The target is a cupin domain protein from Planctomycetia.

Target sequence: MAEQGHRIETLTFKPNGRVPNSRFPVLIHRAGVTAPPGVEMADAIEETFRRHDWLNNWRELGVYDYYHFHSTTHEVLGMARGSITLQLGGEGGTVVTLAPGDVVVLPAGTSHTRLDNSPDSHMVGGYPEGRDWDLIRDEKVTEAESRAAIKLIGSLPIPARDPVTGLPMTLWRDAPRTYGIQF

Starting binder: MRPLSIFEFFDPRYLSRRERYILRRFGGSPEFRDARRALARAASDDPDFDFDDPFDLRHMLRRILRALA

Backbone model:
Amino acid sequence: MAEQGHRIETLTFKPNGRVPNSRFPVLIHRAGVTAPPGVEMADAIEETFRRHDWLNNWRELGVYDYYHFHSTTHEVLGMARGSITLQLGGEGGTVVTLAPGDVVVLPAGTSHTRLDNSPDSHMVGGYPEGRDWDLIRDEKVTEAESRAAIKLIGSLPIPARDPVTGLPMTLWRDAPRTYGIQF
Amino acid sequence: MRPLSIFEFFDPRYLSRRERYILRRFGGSPEFRDARRALARAASDDPDFDFDDPFDLRHMLRRILRALA
Repeated sequence: MAEQGHRIETLTFKPNGRVPNSRFPVLIHRAGVTAPPGVEMADAIEETFRRHDWLNNWRELGVYDYYHFHSTTHEVLGMARGSITLQLGGEGGTVVTLAPGDVVVLPAGTSHTRLDNSPDSHMVGGYPEGRDWDLIRDEKVTEAESRAAIKLIGSLPIPARDPVTGLPMTLWRDAPRTYGIQF
Repeated sequence: MRPLSIFEFFDPRYLSRRERYILRRFGGSPEFRDARRALARAASDDPDFDFDDPFDLRHMLRRILRALA
């Protein structure tokens, strides 16, 4: 009863050593996209993202299976088929499992990795305004690279529209302006 | 063993609708060949790029296709 339909969960991660994470919450849209009859879920997700200006889309079984983050852009991930289990926030972070229709909005700097997936796992990705993405591995990032990444992340605009709802990103606009311990 | 055609090399399950369109239109073109060569050279210079990792290969493919758009 109470768990039917679209809902949003939030997770916030403090900096973890050289891994910046973000003051912005990760947004998890549970059941965020529903495919119309006769439309494949991957196509519905891709169209939803593109309608809201989250472009430069891709399709893969999932994300890389090592901890990584992006400093040049925020990211959206949509679950199209099967199941996938991710760890967000780096080592010691939060494990989430995604089902078809679920969408994760990752602020730039948020460490993530794939822990496991079903054989038919299939995801759709996107980036605000179609920005290109860098790949920074938690294990390899130096202190200088981390400081440069933090500066780049802080310079990124807040996207105009949520990739699922198309509404303003109020949960990011209202986020505290400094990194801190999130309890 | 002879290399397969580029269409047999690229799994359409891992291409967006836009990427499939670009590949069909430009996949045999001199521009595609030139972009592929330039990105392969850049990947060879990247110590973190792994030519045996299908995620890295598909990422390079997406970069090639994006350059043609």

All structures and outcomes here are computed rather than measured, with each mutation's effect inferred from a prediction of the complex.

The first variant, p.Glu19Arg, computes as strongly negative for binding against the starting design. Glu19, in the binder's first helix, only grazes target Asn57, yet with arginine there the binder has no reliable pose. So faint a contact doesn't explain the loss. Another positive charge may be unwelcome where binder Arg20 already lies near target Arg59.

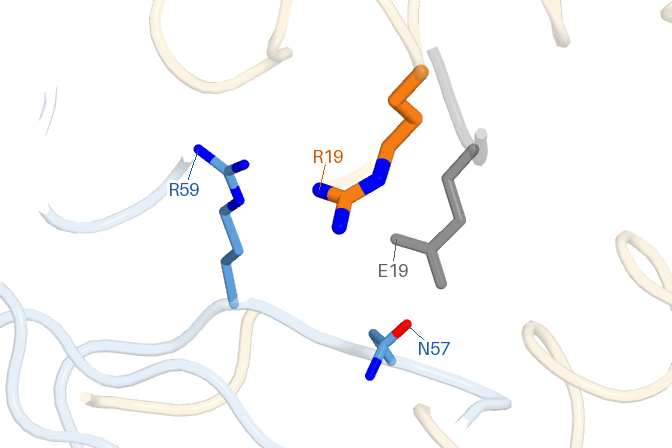
The p.Glu19Arg variant overlaid on the earlier pose near target Asn57 and Arg59, with the old side chain gray, the new one orange and target residues blue. In every panel, a dashed line is a polar contact in that particular model; the description keeps to bonds found in a majority of the models.

The pair p.Phe55Met and p.Arg66Phe appears to improve predicted binding. Both sit in the binder's third helix. Phe55 lay against the target loop from Leu61 to Tyr64; the more flexible methionine keeps Leu61, Val63 and Tyr64, and trades Gly62 for Glu60. Arg66 hydrogen-bonded to target Asn56 and the Gly130 backbone, whereas phenylalanine packs against Asn56 and Asp132. Better packing may outweigh the lost hydrogen bonds, though neither mutation can be credited alone. Both carry forward into the current lead.

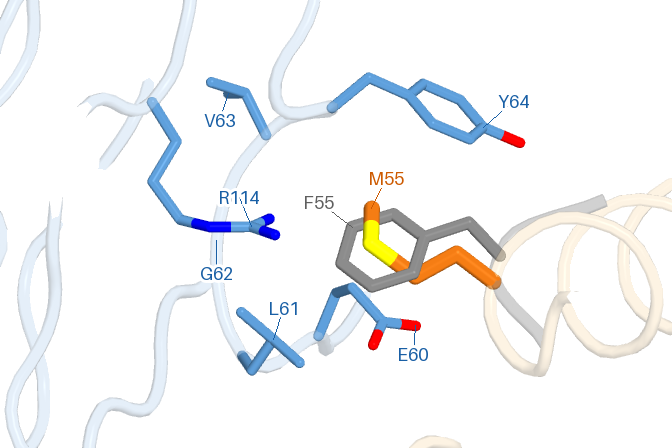
The p.Phe55Met mutation beside target Glu60 to Tyr64 and Arg114.

For the variant with p.Ser16Ala and p.Arg17Lys, predicted affinity declines steeply. In the lead, loop residue Ser16 rests on target Asn57, while Arg17, in the first helix, forms a salt bridge with target Asp43 and meets Glu46 through packing and a backbone hydrogen bond. The variant finds no convincing pose. Lysine preserves the charge, so the missing ingredient could be arginine's shape, serine's hydroxyl or both.

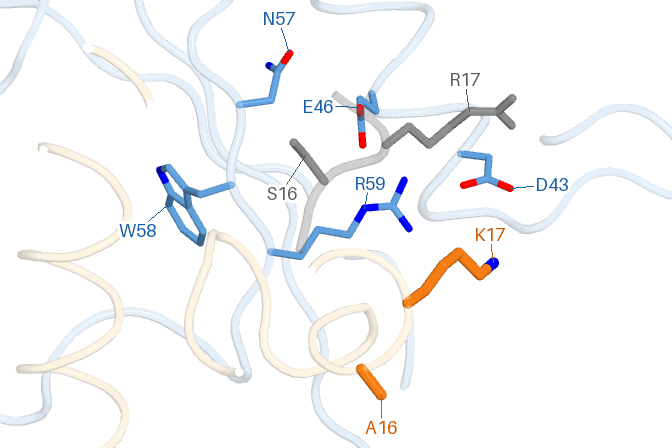
The p.Ser16Ala and p.Arg17Lys mutations overlaid on the earlier pose near target Asp43, Glu46 and Asn57.

The binder bearing p.His59Met is predicted to outperform the current lead. His59, in the third helix, packed against target Trp133. Methionine keeps that contact and also reaches Tyr64, suggesting that a flexible, nonpolar chain suits these aromatic neighbors. Binder Arg63 now leans on Trp133 too, although Arg17 loses its salt bridge to target Asp43. This variant becomes the lead.

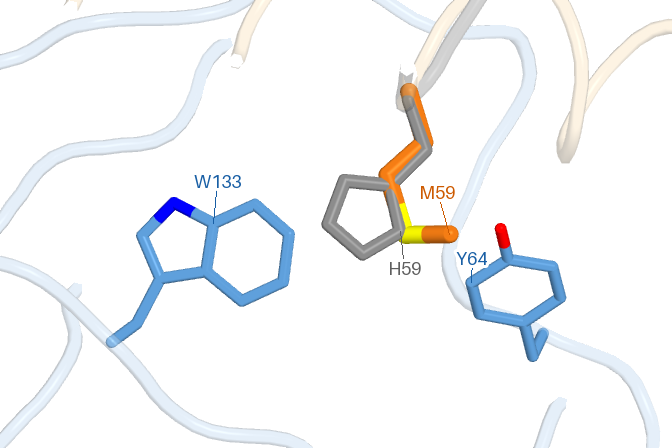
The p.His59Met mutation with target Tyr64 and Trp133.

The modelled effect of p.Arg13Glu on binding is severely detrimental. Arg13, in a binder loop, makes a backbone hydrogen bond with target His122, and the variant cannot be placed with confidence. Glutamate could in principle keep a backbone bond, so that contact doesn't account for the result. Reversing the charge may disturb the loop or its attraction to the target.

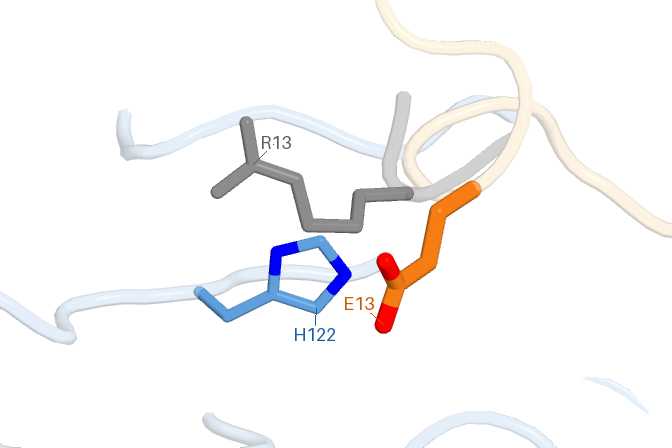
The p.Arg13Glu mutation overlaid on the earlier pose beside target His122.

Computed against the current lead, p.Met55Val with p.Asp56Tyr is strongly negative for binding. Met55 packs on target Glu60, Leu61 and Tyr64, and both it and Asp56 hydrogen-bond with Tyr64, the methionine through a backbone bond. No dependable pose survives the swap. Short, branched valine may not span that surface, and bulky tyrosine may crowd it.

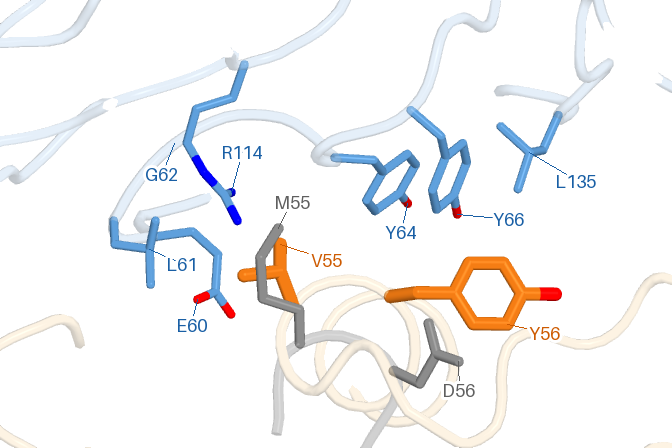
The p.Met55Val and p.Asp56Tyr mutations near target Glu60, Leu61 and Tyr64.

On its own, p.Phe66Asp appears to impair predicted binding severely. The ring that covered target Asn56 and Asp132 gives way to a small acid, and the docking becomes uncertain. Aspartate probably both removes packing surface and repels Asp132.

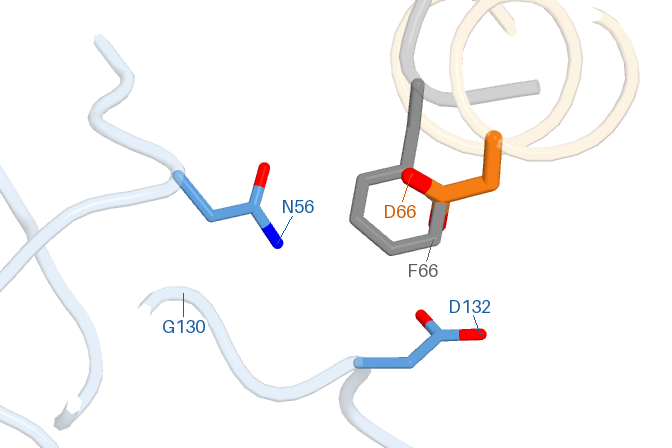
The p.Phe66Asp mutation overlaid on the earlier pose near target Asn56, Gly130 and Asp132.

For the p.Asp56Glu variant, computed affinity drops sharply. Glutamate keeps the charge and adds just one methylene, yet no reliable pose emerges. Aspartate's hydrogen bond to target Tyr64 seems to depend on its exact reach.

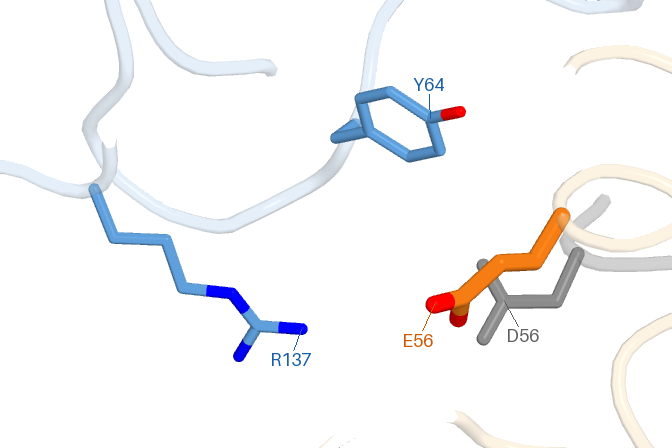
The p.Asp56Glu mutation beside target Tyr64 and Arg137.

The binder bearing p.Leu15Phe and p.Glu19Arg is predicted to fall far behind the current lead. Loop residue Leu15 only brushes target Arg59, and Glu19 skims Asn57 and Trp58, so the contacts hardly explain why the pose is lost. Arginine at 19 was already damaging alone, which leaves phenylalanine's part unknown.

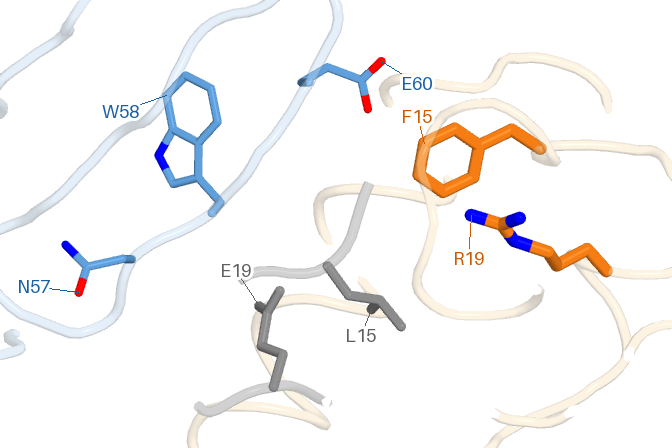
The p.Leu15Phe and p.Glu19Arg mutations overlaid on the earlier pose near target Asn57, Trp58 and Glu60.

The predicted effect of p.Ser16Arg with p.Arg17Ser is highly detrimental. Exchanging these neighbors preserves net charge but yields no credible complex. Arginine may be too large for serine's place against target Asn57, and serine too short to pack on Glu46 as Arg17 did.

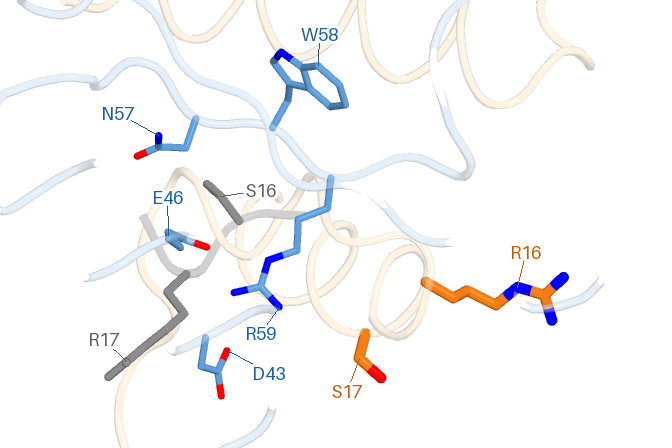
The p.Ser16Arg and p.Arg17Ser mutations overlaid on the earlier pose near target Asp43, Glu46 and Asn57.

Computed against the lead, p.Leu15Glu with p.Ser16Ile is heavily negative for binding. A charge replaces the leucine at the edge of target Arg59, and a branched hydrocarbon replaces the serine on Asn57. The binder's position becomes unclear. Losing the small polar serine is a plausible cause, but the changes can't be separated.

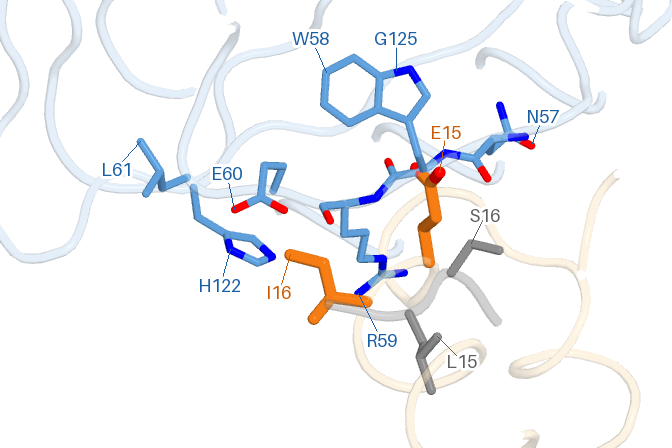
The p.Leu15Glu and p.Ser16Ile mutations overlaid on the earlier pose near target Asn57 to Leu61.

Together, p.Asp56Arg and p.Phe66Trp appear to weaken predicted binding greatly. They replace the aspartate bonded to target Tyr64 and enlarge the ring on Asn56 and Asp132, leaving no trustworthy pose. Since even glutamate was poorly tolerated at 56, a long cation there could be enough to explain this, whatever tryptophan does.

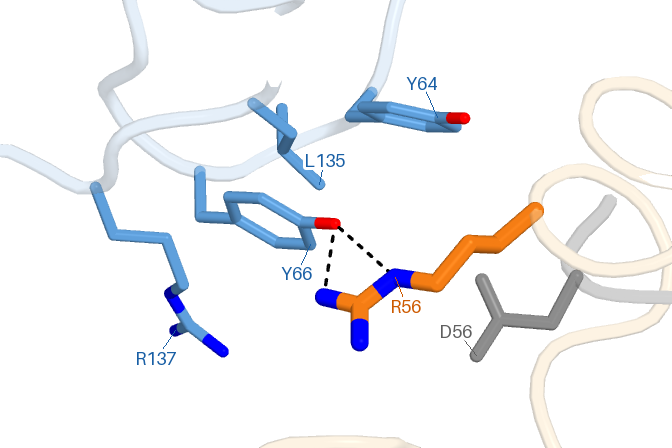
The p.Asp56Arg mutation near target Tyr64, Tyr66, Leu135 and Arg137.

For the variant with p.Leu15Met and p.Arg58Gln, expected affinity plunges. Leu15 has little contact with target Arg59, but Arg58, in the third helix, forms a salt bridge with target Glu60 that neutral glutamine cannot make. That could explain the lack of a settled pose, although every variant altering Leu15 has also fared badly.

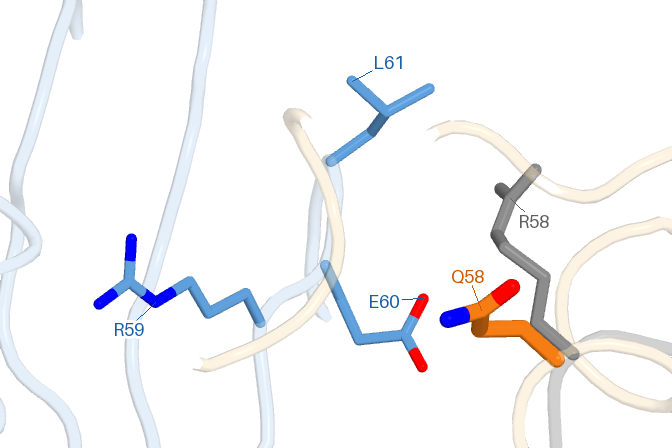
The p.Arg58Gln mutation beside target Arg59, Glu60 and Leu61.

The binder bearing p.Arg63Lys is predicted to perform like the current lead. At this third-helix position, lysine reproduces arginine's salt bridge to target Asp132, its hydrogen bond to the Trp133 backbone and its packing on that residue. Either long, positive side chain seems to serve, and the lead keeps arginine.

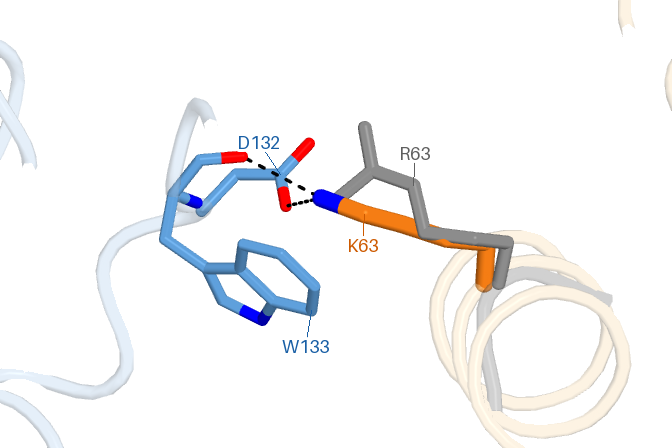
The p.Arg63Lys mutation with target Asp132 and Trp133.

The modelled effect of p.Glu19Met with p.Arg63Lys is about neutral. Lysine again preserves the contacts with target Asp132 and Trp133, while Met19 lightly touches Asn56 and Asn57 instead of Asn57 and Trp58. Binder Arg17 regains its salt bridge to target Asp43 but stops packing on Glu46, and Met55 loses its backbone bond with Tyr64. Position 19 apparently doesn't need a negative charge. The lead is unchanged.

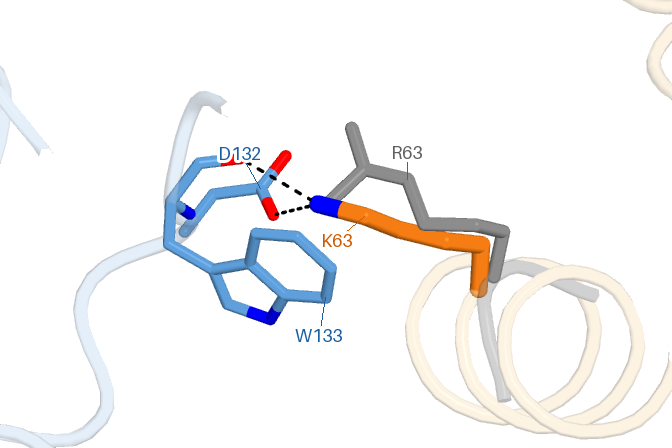
The p.Arg63Lys mutation of this double variant, beside target Asp132 and Trp133.

Computed against the lead, p.Arg13Ala with p.Ser16Ala is strongly negative for binding. Both side chains shrink to a methyl group in the loop that meets target His122 and Asn57, and no firm pose results. Each position has appeared only in variants with large predicted losses, so either may be responsible.

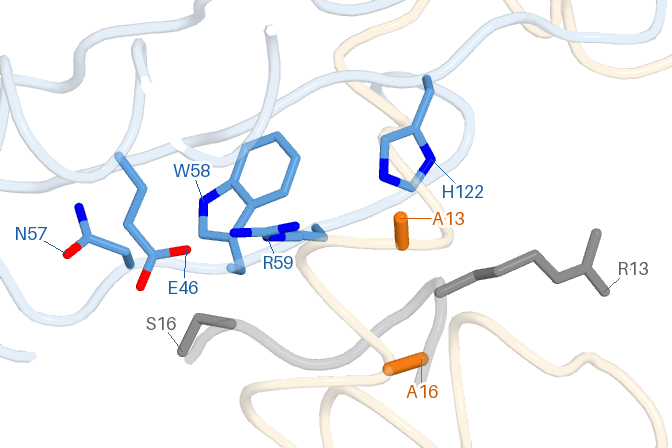
The p.Arg13Ala and p.Ser16Ala mutations overlaid on the earlier pose near target Asn57 and His122.

The combination of p.Pro3Leu and p.Glu19Asn appears to improve predicted binding. Position 3, in a loop near the binder's N-terminus, has no lasting target contact before or after. Asn19 just grazes target Asn57, where glutamate also grazed Trp58. Elsewhere, binder Arg17 recovers its salt bridge to target Asp43, and Asp56 adds packing against Tyr64. The mutated residues' own contacts don't explain the gain, which may be indirect and can't be assigned to either. Both carry forward.

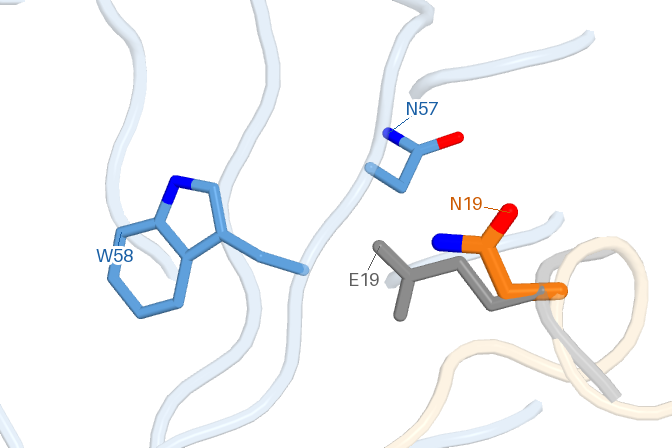
The p.Glu19Asn mutation near target Asn57 and Trp58.

That variant is the best design overall. It carries p.Pro3Leu, p.Glu19Asn, p.Phe55Met, p.His59Met and p.Arg66Phe, has a confidently modelled interface, and is predicted to bind far better than the starting design.

Final binder: MRLLSIFEFFDPRYLSRRNRYILRRFGGSPEFRDARRALARAASDDPDFDFDDPMDLRMMLRRILFALA

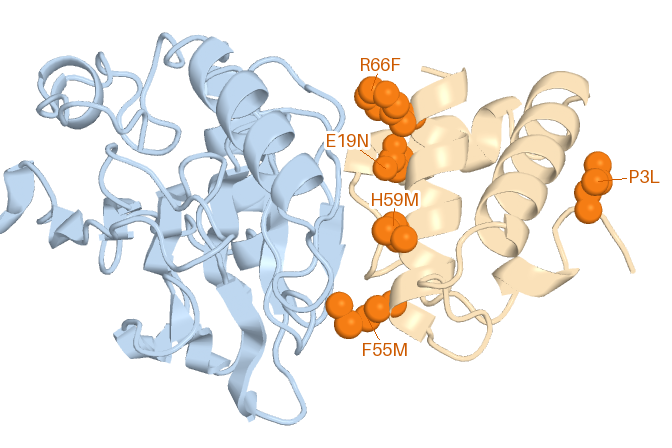
The whole final complex, with the target pale blue, the binder pale orange and side chains that differ from the start as orange spheres.

For this target, the predictions favor nonpolar packing along the binder's third helix: methionine at 55 against target Leu61 and Tyr64, methionine at 59 against Trp133, and phenylalanine at 66 over Asn56 and Asp132. Specific polar partners surround them. Binder position 56 needs the short aspartate for target Tyr64, Arg58 and Arg62 pair with Glu60, and either arginine or lysine at 63 meets Asp132. Binder Asp48 pairs with target Lys140, though it was never varied.

The predictions also favor preserving binder residues 13 to 17, with Arg13 and Tyr14 at target His122, Ser16 on Asn57, and Arg17 at Asp43 and Glu46, although most evidence there comes from paired mutations. Position 19 accepts glutamate, asparagine or methionine. The clearest things to avoid are arginine at 19, glutamate at 13, aspartate at 66 and a longer side chain at 56.